Minibinder design review: ABM domain-containing protein

Target, the ABM domain-containing protein: MPGAWPPRLFSAFMGAAALVLSGGNGMAAPVTEPIVRIAELDIVPAELDAYKALLREEIDASVRSEPGVLSLNAVSVKDNPAQIRILEVYADQAAYEAHLKTPHFLKYKNGTAGMVRSLKLIETDPILLRSKSAGR

Starting binder: MVTREEMRELLEEFARYAEGRSPDYYDYARIELARLDAGKDLSDDEFRMIKDVFAAFVRDDAASR

Predicted structure:
Amino acid sequence: MPGAWPPRLFSAFMGAAALVLSGGNGMAAPVTEPIVRIAELDIVPAELDAYKALLREEIDASVRSEPGVLSLNAVSVKDNPAQIRILEVYADQAAYEAHLKTPHFLKYKNGTAGMVRSLKLIETDPILLRSKSAGR
Amino acid sequence: MVTREEMRELLEEFARYAEGRSPDYYDYARIELARLDAGKDLSDDEFRMIKDVFAAFVRDDAASR
């Protein structure tokens, strides 16, 4: 259905209108699509403590200062602690791109480059994301 | 599968773009080039991450001009 549609439907429908106008002939308000990734890292074992300190700092700064970083949860594999897994949840593509421009992201990446033997990034489609409110 | 040549070309372009624009992004690209030269294993996922970082930087820099 070609046709140049001005984006005023986006501006006219602050949060309420996407369902009404989604009949296939115009631009609805953007639907945010969360970015959910699993990072798998193999860390040089002698560097593991230093790596974890930099990772904690980066995660704390990200969650504290970036509204679009919804969750960063990092664990190590119990029988192989140099293997790190991070479940990363960003509100949308713009939030992910904003994260890559932060000073704390660059500090982490530049500081840990020599500590990381490999990185794998697994794109995911969430089945369900839930967490319980913090107890205190 | 990314090749060493493809990874090097990306990182060299990134470094050239970042030079004089951002010391932090310049350091990112140069550090990754040094790791490539030291023989780190290649990863399609790292190649994609580097492209994402470079694209985000280029968009931000263009918006500032």
């Amino acid at each position: 259905m070609p046709g140049a549609w001005p984006p005023r439907l986006f501006s006219a429908f602050m949060g309420a209108a996407a369902l009404v106008l989604s009949g296939g002939n115009g631009m609805a308000a953007p639907v945010t699509e969360p970015i959910v990734r699993i990072a798998e890292l193999d860390i040089v074992p002698a560097e593991l403590d230093a790596y974890k300190a930099l990772l904690r700092e980066e995660i704390d700064a990200s969650v504290r200062s970036e509204p679009g970083v919804l969750s960063l949860n990092a664990v190590s594999v119990k029988d192989n602690p140099a293997q790190i897994r991070i479940l990363e949840v960003y509100a949308d593509q713009a939030a992910y791109e904003a994260h890559l421009k932060t000073p704390h992201f660059l500090k982490y990446k530049n500081g840990t480059a020599g500590m990381v033997r490999s990185l794998k990034l697994i794109e995911t489609d969430p089945i369900l994301l839930r967490s319980k409110s913090a107890g205190r | 599968m990314v090749t060493r040549e493809e990874m090097r070309e990306l990182l060299e372009e990134f470094a050239r773009y970042a030079e004089g624009r951002s010391p932090d992004y310049y350091d990112y690209a140069r550090i990754e080039l040094a790791r490539l030269d030291a023989g780190k294993d290649l990863s399609d996922d790292e190649f994609r991450m580097i492209k994402d970082v470079f694209a985000a930087f280029v968009r931000d820099d263009a918006a500032s001009r």

Every structure and outcome here is a computed prediction, with no measurement behind it.

Design 1. With R48K and A56Q, predicted binding gets much worse. Both changes lie in binder helix 3, where Arg48 hydrogen-bonds to the backbone of target Leu121 and forms a salt bridge with target Glu123, and Ala56 rests against target Lys101. The variant has no reliable placement. Lysine's shorter reach or glutamine's bulk could be responsible.

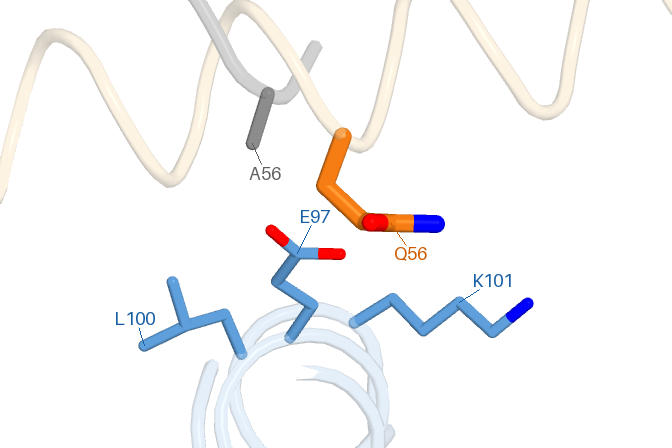
A56Q beside target Glu97, Leu100 and Lys101, with the old side chain gray, the new one orange and target residues blue. Dashes in these pictures mark polar contacts in a single prediction; the description keeps to bonds found in a majority of the models.

Design 2. All told, the S43D, A56E variant is predicted to bind far more weakly than the starting design. Binder loop residue Ser43 hydrogen-bonds to the backbone of target Leu119, and aspartate lacks its hydroxyl donor. Glutamate at 56 would add bulk and negative charge near target Glu97. Either might matter, but no dependable complex emerges to show which.

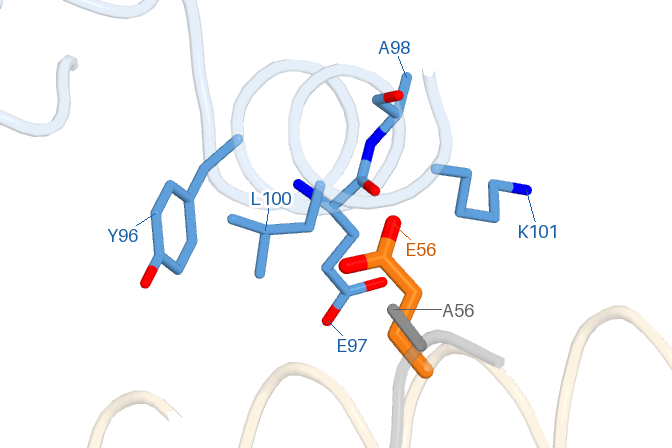
A56E laid onto the earlier design's pose, near target Glu97, Leu100 and Lys101.

Design 3. The prediction marks L42V with K51L as a better binder. Loop position 42 makes no lasting contact before or after. In helix 3, leucine replaces an unengaged lysine and grazes target Ala12 and Phe13. The binder shifts, so that its Glu46 hydrogen-bonds to the backbone of target Leu119 and its Arg59 meets target Ala17. The gain may come from this repositioning. Both changes enter the working design.

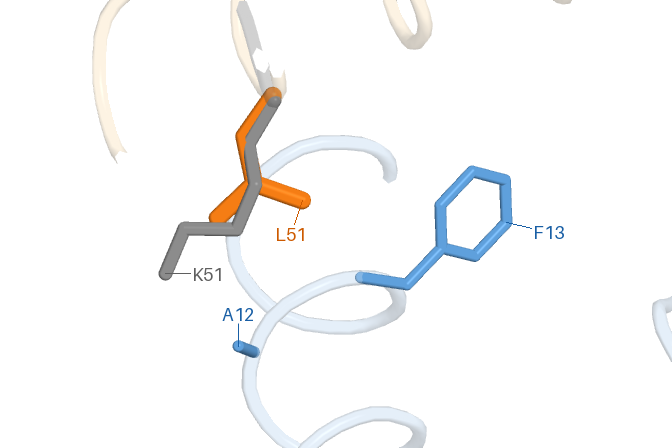
K51L near target Ala12 and Phe13, with the old binder laid onto the new pose.

Design 4. R35M with K40W is a large predicted loss for binding. From binder helix 2, Arg35 lies against target Ala113 and hydrogen-bonds to the backbone of target Ala113 and Val116, bonds that a methionine side chain cannot donate. Binder loop residue Lys40 only brushes target Arg117. The variant finds no convincing position, plausibly for want of the arginine, though tryptophan may contribute.

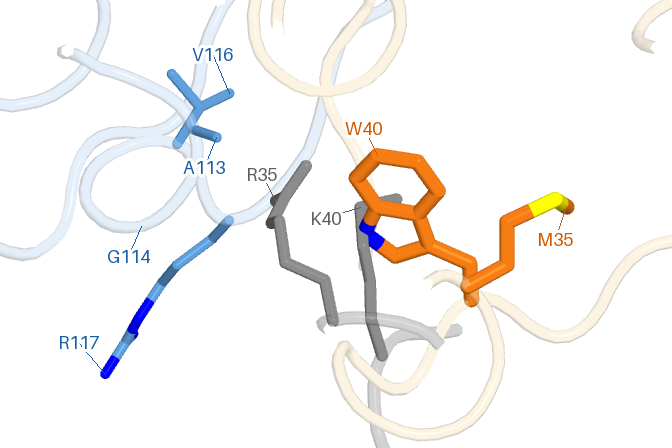
R35M and K40W laid onto the earlier design's pose, near target Ala113, Val116 and Arg117.

Design 5. The E6L, E46A variant is expected to associate much less readily than the working design. In binder helix 1, Glu6 pairs with target Arg8 and touches target Leu9. In helix 3, Glu46 lies against target Leu119 and hydrogen-bonds to its backbone. Neither replacement can make those polar interactions, which may explain why the placement becomes uncertain.

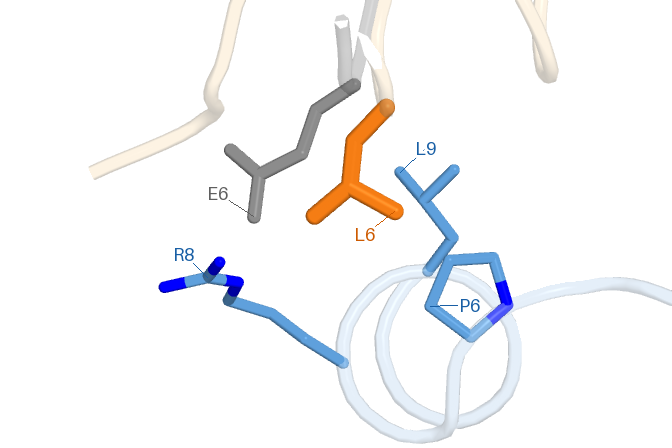
E6L laid onto the earlier design's pose, near target Pro6, Arg8 and Leu9.

Design 6. When it comes to E9M and R59W, predicted binding falls sharply. In binder helix 1, methionine firms up a faint contact with target Trp5 and Pro6. In helix 3, tryptophan reaches target Val20 and Leu21, but forfeits Arg59's salt bridge to target Glu97 and hydrogen bond to the backbone of target Ala16. Binder Glu46 also loses its hydrogen bond. The added hydrophobic contact apparently cannot repay these losses.

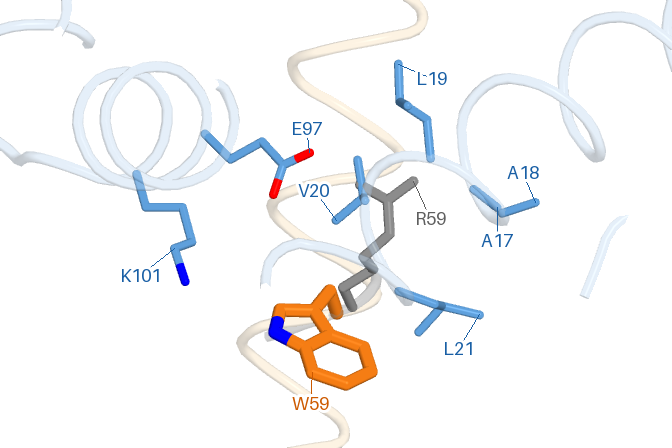
R59W among target Ala17, Val20, Leu21 and Glu97.

Design 7. Overall, the Y25F, M49L variant is predicted to bind more strongly. In binder helix 2, phenylalanine keeps tyrosine's contact with target Leu106 and adds target Lys101. In helix 3, leucine trades methionine's packing against target Leu121 for light touches on target Tyr96, Leu100, Lys109, Leu119 and Leu121. Both suit a largely nonpolar surface, though their shares cannot be separated. They are carried forward, despite the loss of binder Glu46's hydrogen bond and Arg59's contact with target Ala17.

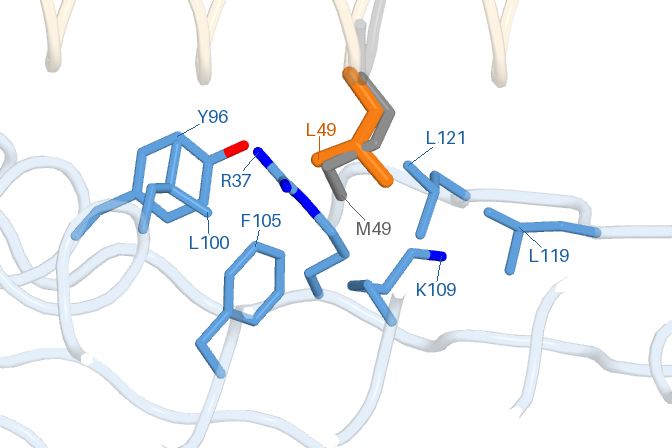
M49L surrounded by target Tyr96, Leu100, Lys109, Leu119 and Leu121.

Design 8. L10W with D44N is probably a worse binder, by prediction. In binder helix 1, Leu10 skims target Leu9, whereas tryptophan settles against target Phe13. Position 44 in helix 3 stays unengaged. The binder moves and regains Ser43's hydrogen bond, but loses Arg35's bond to target Val116 and contacts with target Pro2 and Leu9. The large ring may displace more than it adds.

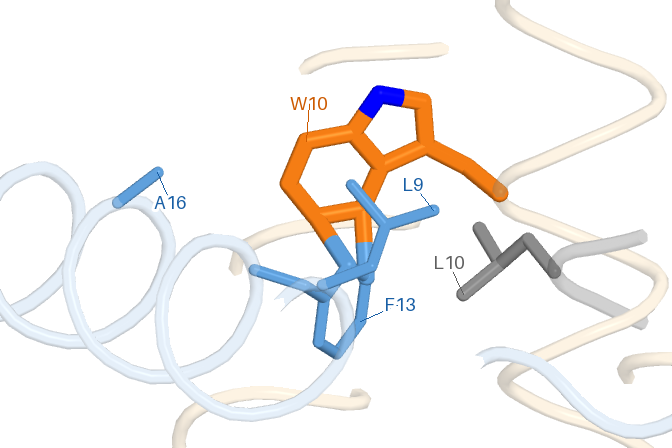
L10W near target Leu9, Phe13 and Ala16.

Design 9. M1I with E46H is a heavy loss for predicted binding. Met1, at the binder's tip, hardly reaches target Arg8, while binder Glu46 lies against target Leu119. The variant cannot be placed reliably. Since alanine at 46 accompanied a similar result, losing the glutamate is the stronger suspect.

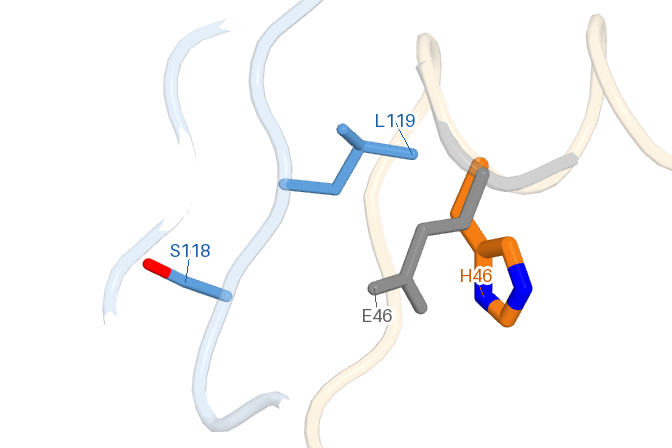
E46H laid onto the earlier design's pose, beside target Ser118 and Leu119.

Design 10. The E9F, A55F variant is expected to associate far less readily than the working design. Binder Glu9 rests on target Pro6, and Ala55 in helix 3 on target Ala16. No trustworthy complex is obtained. Two aromatic rings may be too much for surfaces that already meet closely, especially where alanine faces alanine.

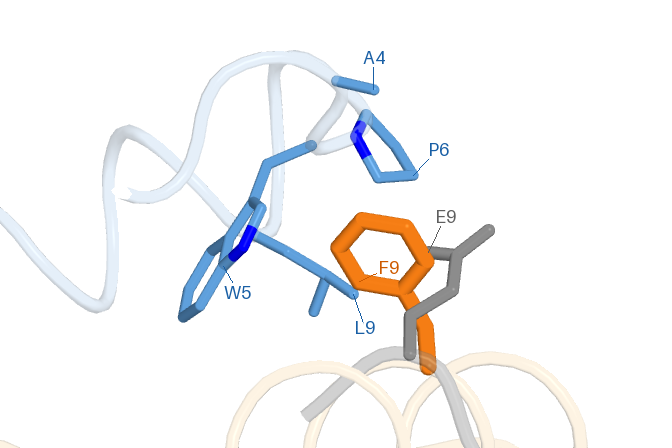
E9F near target Trp5, Pro6 and Leu9.

Design 11. With E6Q and L51H, predicted binding stays about where it was. Binder Glu6's salt bridge to target Arg8 disappears, as does Leu51's packing against target Ala12 and Phe13, and neither replacement holds a contact. The binder shifts and sheds further contacts with target Pro2, Leu9 and Phe13. This suggests that contacts along the target's N-terminal stretch contribute little. The working design is unchanged.

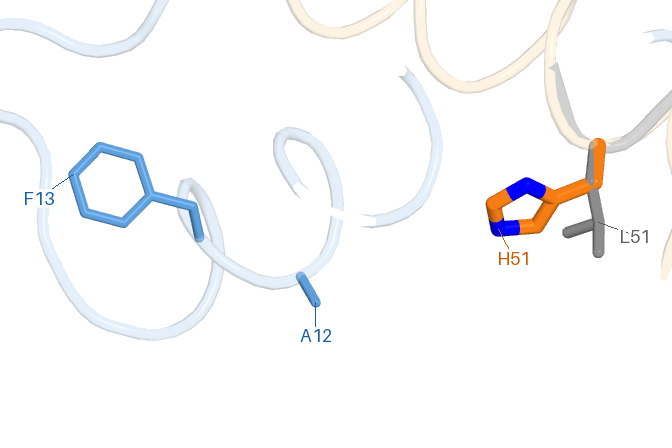
L51H beside target Ala12 and Phe13.

Design 12. All told, the E32K, D45V variant binds much more weakly in the prediction. In binder helix 2, Glu32 just reaches target Ala113, and lysine there brings a like charge close to target Lys109. In helix 3, valine keeps Asp45's packing on target Lys120 and Leu121 and adds target Leu119, but cannot hydrogen-bond to the Leu121 backbone. Binder Arg35 also loses its bond to target Val116. Repulsion and lost hydrogen bonds are both plausible causes.

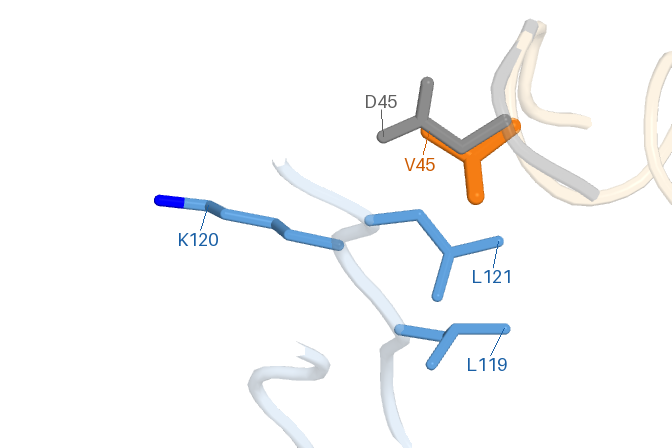
D45V against target Leu119, Lys120 and Leu121.

Design 13. The prediction marks D45E with L49I as a far worse binder, with no settled placement. Glutamate keeps binder Asp45's charge but may overshoot the backbone of target Leu121. Isoleucine branches closer to the helix than binder Leu49 and may fit poorly among target Tyr96, Leu100 and Leu121. Even conservative changes seem risky here.

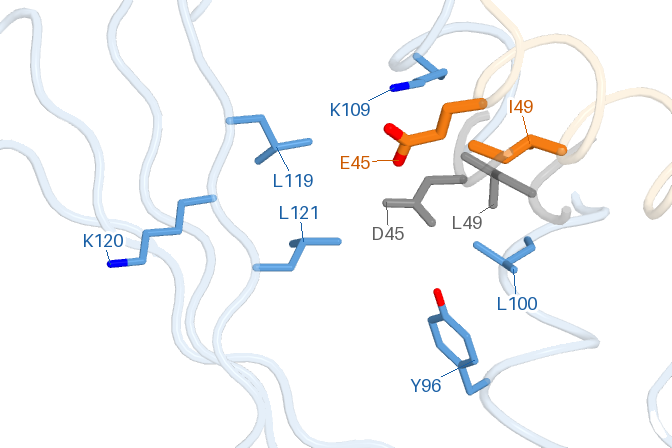
L49I and D45E near target Tyr96, Leu100, Lys120 and Leu121.

Design 14. I31R with A56I is a large predicted loss. In binder helix 2, arginine retains Ile31's contact with target Asn110 and adds target Ala113. Isoleucine at 56 keeps target Glu97 but exchanges target Lys101 for Leu100. The binder shifts and gains some contacts, yet its Asp52 no longer packs against target Tyr96. Together with the glutamine and glutamate results, this hints that position 56 needs to stay small.

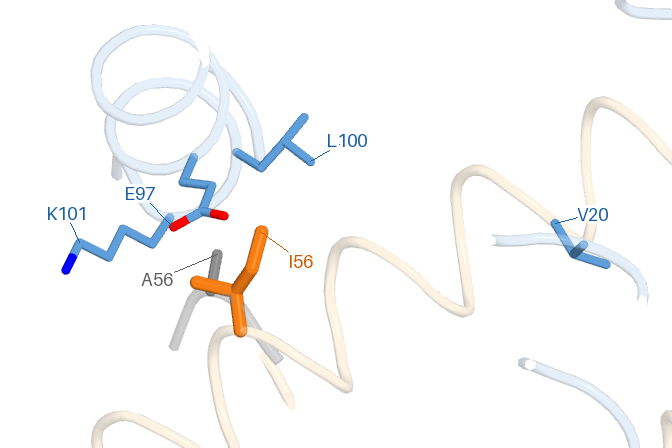
A56I among target Glu97, Leu100 and Lys101.

Design 15. The E13D, D45P variant is predicted to associate much less readily than the working design, and its position is unresolved. Glu13 in binder helix 1 touches target Pro2 and Trp5, which aspartate may be too short to reach. Proline removes binder Asp45's side-chain bonding group and constrains the start of helix 3. As with valine and glutamate, disturbing the bond to target Leu121 is a likely cause.

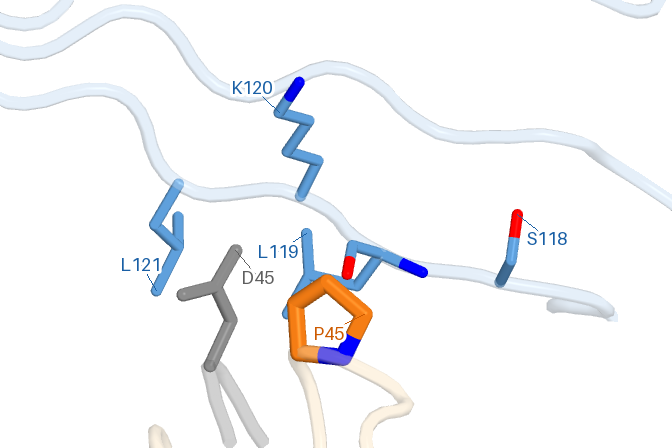
D45P laid onto the earlier design's pose, near target Leu119, Lys120 and Leu121.

Design 16. As for F25I and K40W, predicted binding gets worse. Isoleucine keeps binder Phe25's contact with target Leu106 but not target Lys101. Tryptophan turns binder Lys40's slight touch on target Arg117 into packing across target Gly114, Val116 and Arg117. Other contacts are both gained and lost, leaving no clear explanation. Tryptophan is at least compatible with a defined complex, which points toward R35M in design 4.

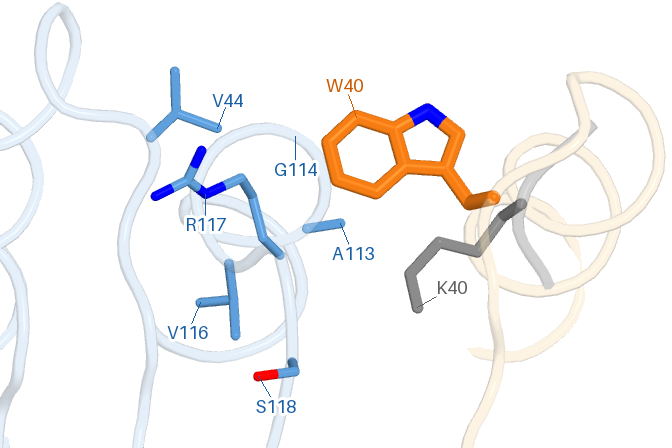
K40W near target Gly114, Val116 and Arg117.

Design 17. Overall, the F14M, L51Q variant is predicted to bind more strongly. Position 14 in binder helix 1 has no lasting contact either way, and glutamine gives up Leu51's packing on target Ala12 and Phe13. The benefit appears indirect. As the binder shifts, its Asp24 meets target Leu106, its Tyr28 backbone hydrogen-bonds to target Asn110, and its Leu49 settles against target Leu121. Binder Phe25 and Glu13 lose packing contacts. Both changes join the working design.

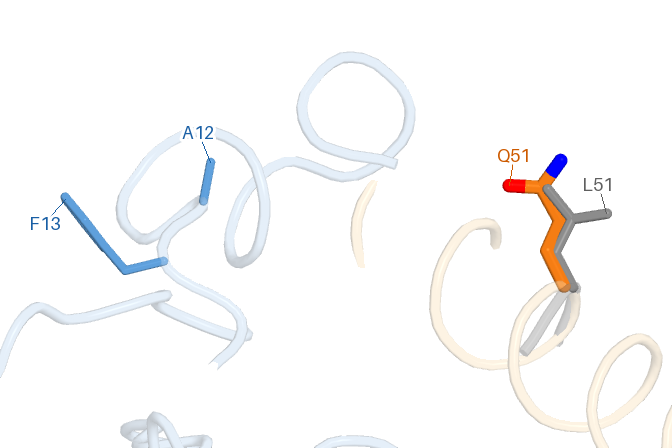
L51Q beside target Ala12 and Phe13.

Design 18. D24H with E46Q is probably a much worse binder, according to the prediction, and has no reliable placement. Asp24 in binder helix 2 lies against target Leu106 and bonds to target Asn110 through its own backbone. Binder Glu46 only brushes target Lys109 and Leu119. Both changes remove negative charge near a lysine-rich target helix, which may matter more than these contacts suggest.

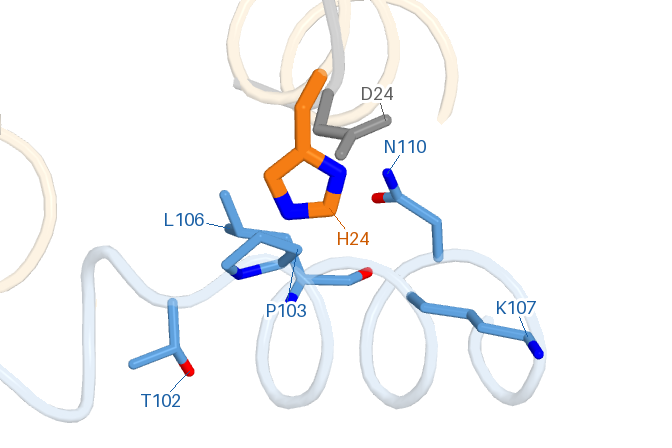
D24H laid onto the earlier design's pose, near target Pro103, Leu106 and Asn110.

Design 19. D24Q with L49F is a predicted loss for binding. Glutamine preserves binder Asp24's contacts and adds packing on target Pro103, with a hydrogen bond to its backbone. Phenylalanine extends binder Leu49's reach from target Leu121 to target Leu100, Phe105 and Lys109, and the binder shifts. The richer contacts do not explain the decline, though crowding or the lost charge might.

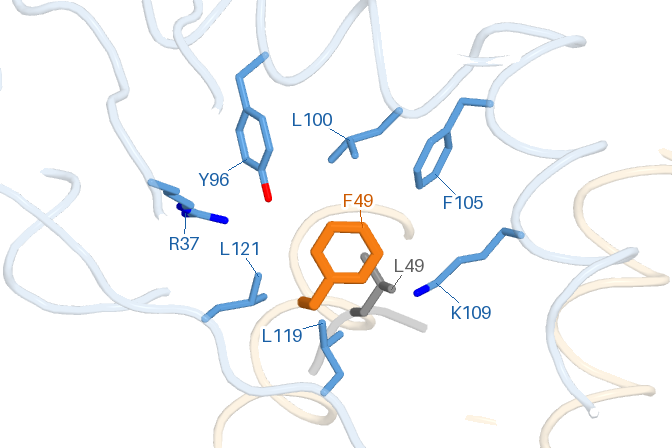
L49F among target Leu100, Phe105, Lys109 and Leu121.

The best overall is design 17, which carries F14M, Y25F, L42V, M49L and K51Q. Its interface is confidently modelled, and it is predicted to bind far better than the starting design.

Final binder: MVTREEMRELLEEMARYAEGRSPDFYDYARIELARLDAGKDVSDDEFRLIQDVFAAFVRDDAASR

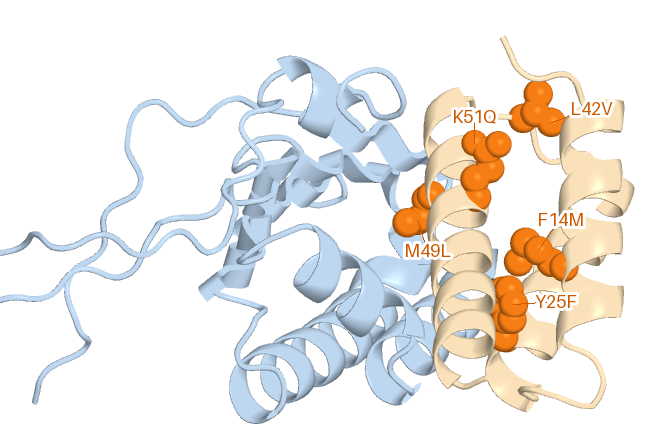
The whole final complex, with the target pale blue, the binder pale orange and side chains that differ from the start as orange spheres.

The predictions favor a binder that lays helices 2 and 3 across the target from Tyr96 to Leu121. Because changes came in pairs, each preference remains an inference. The target's exposed backbone calls for well-placed polar groups: arginine at binder position 35 for target Ala113 and Val116, and aspartate at 45 for target Leu121. Binder Asp52 hydrogen-bonds to target Tyr96, while binder Arg59 and Asp60 complement target Glu97 and Lys101.

Between these sites, the predictions favor closely fitted nonpolar side chains: leucine at binder position 49 against target Leu121, valine at 53 against target Leu100, a small alanine at 56, and phenylalanine at 57 against target Lys101 and Leu106. On binder helix 2, Asp24 and Tyr28 bond to target Asn110 through their backbones, and Ile31 packs against it. Binder Glu46 is worth keeping despite its light contact.

The predictions disfavor enlarging position 56, replacing Asp45, removing acidic side chains at 24 and 46, and putting positive charge near target Lys109. They also give little reason to trade polar interactions for bulky hydrophobic contacts with the target's N-terminal stretch.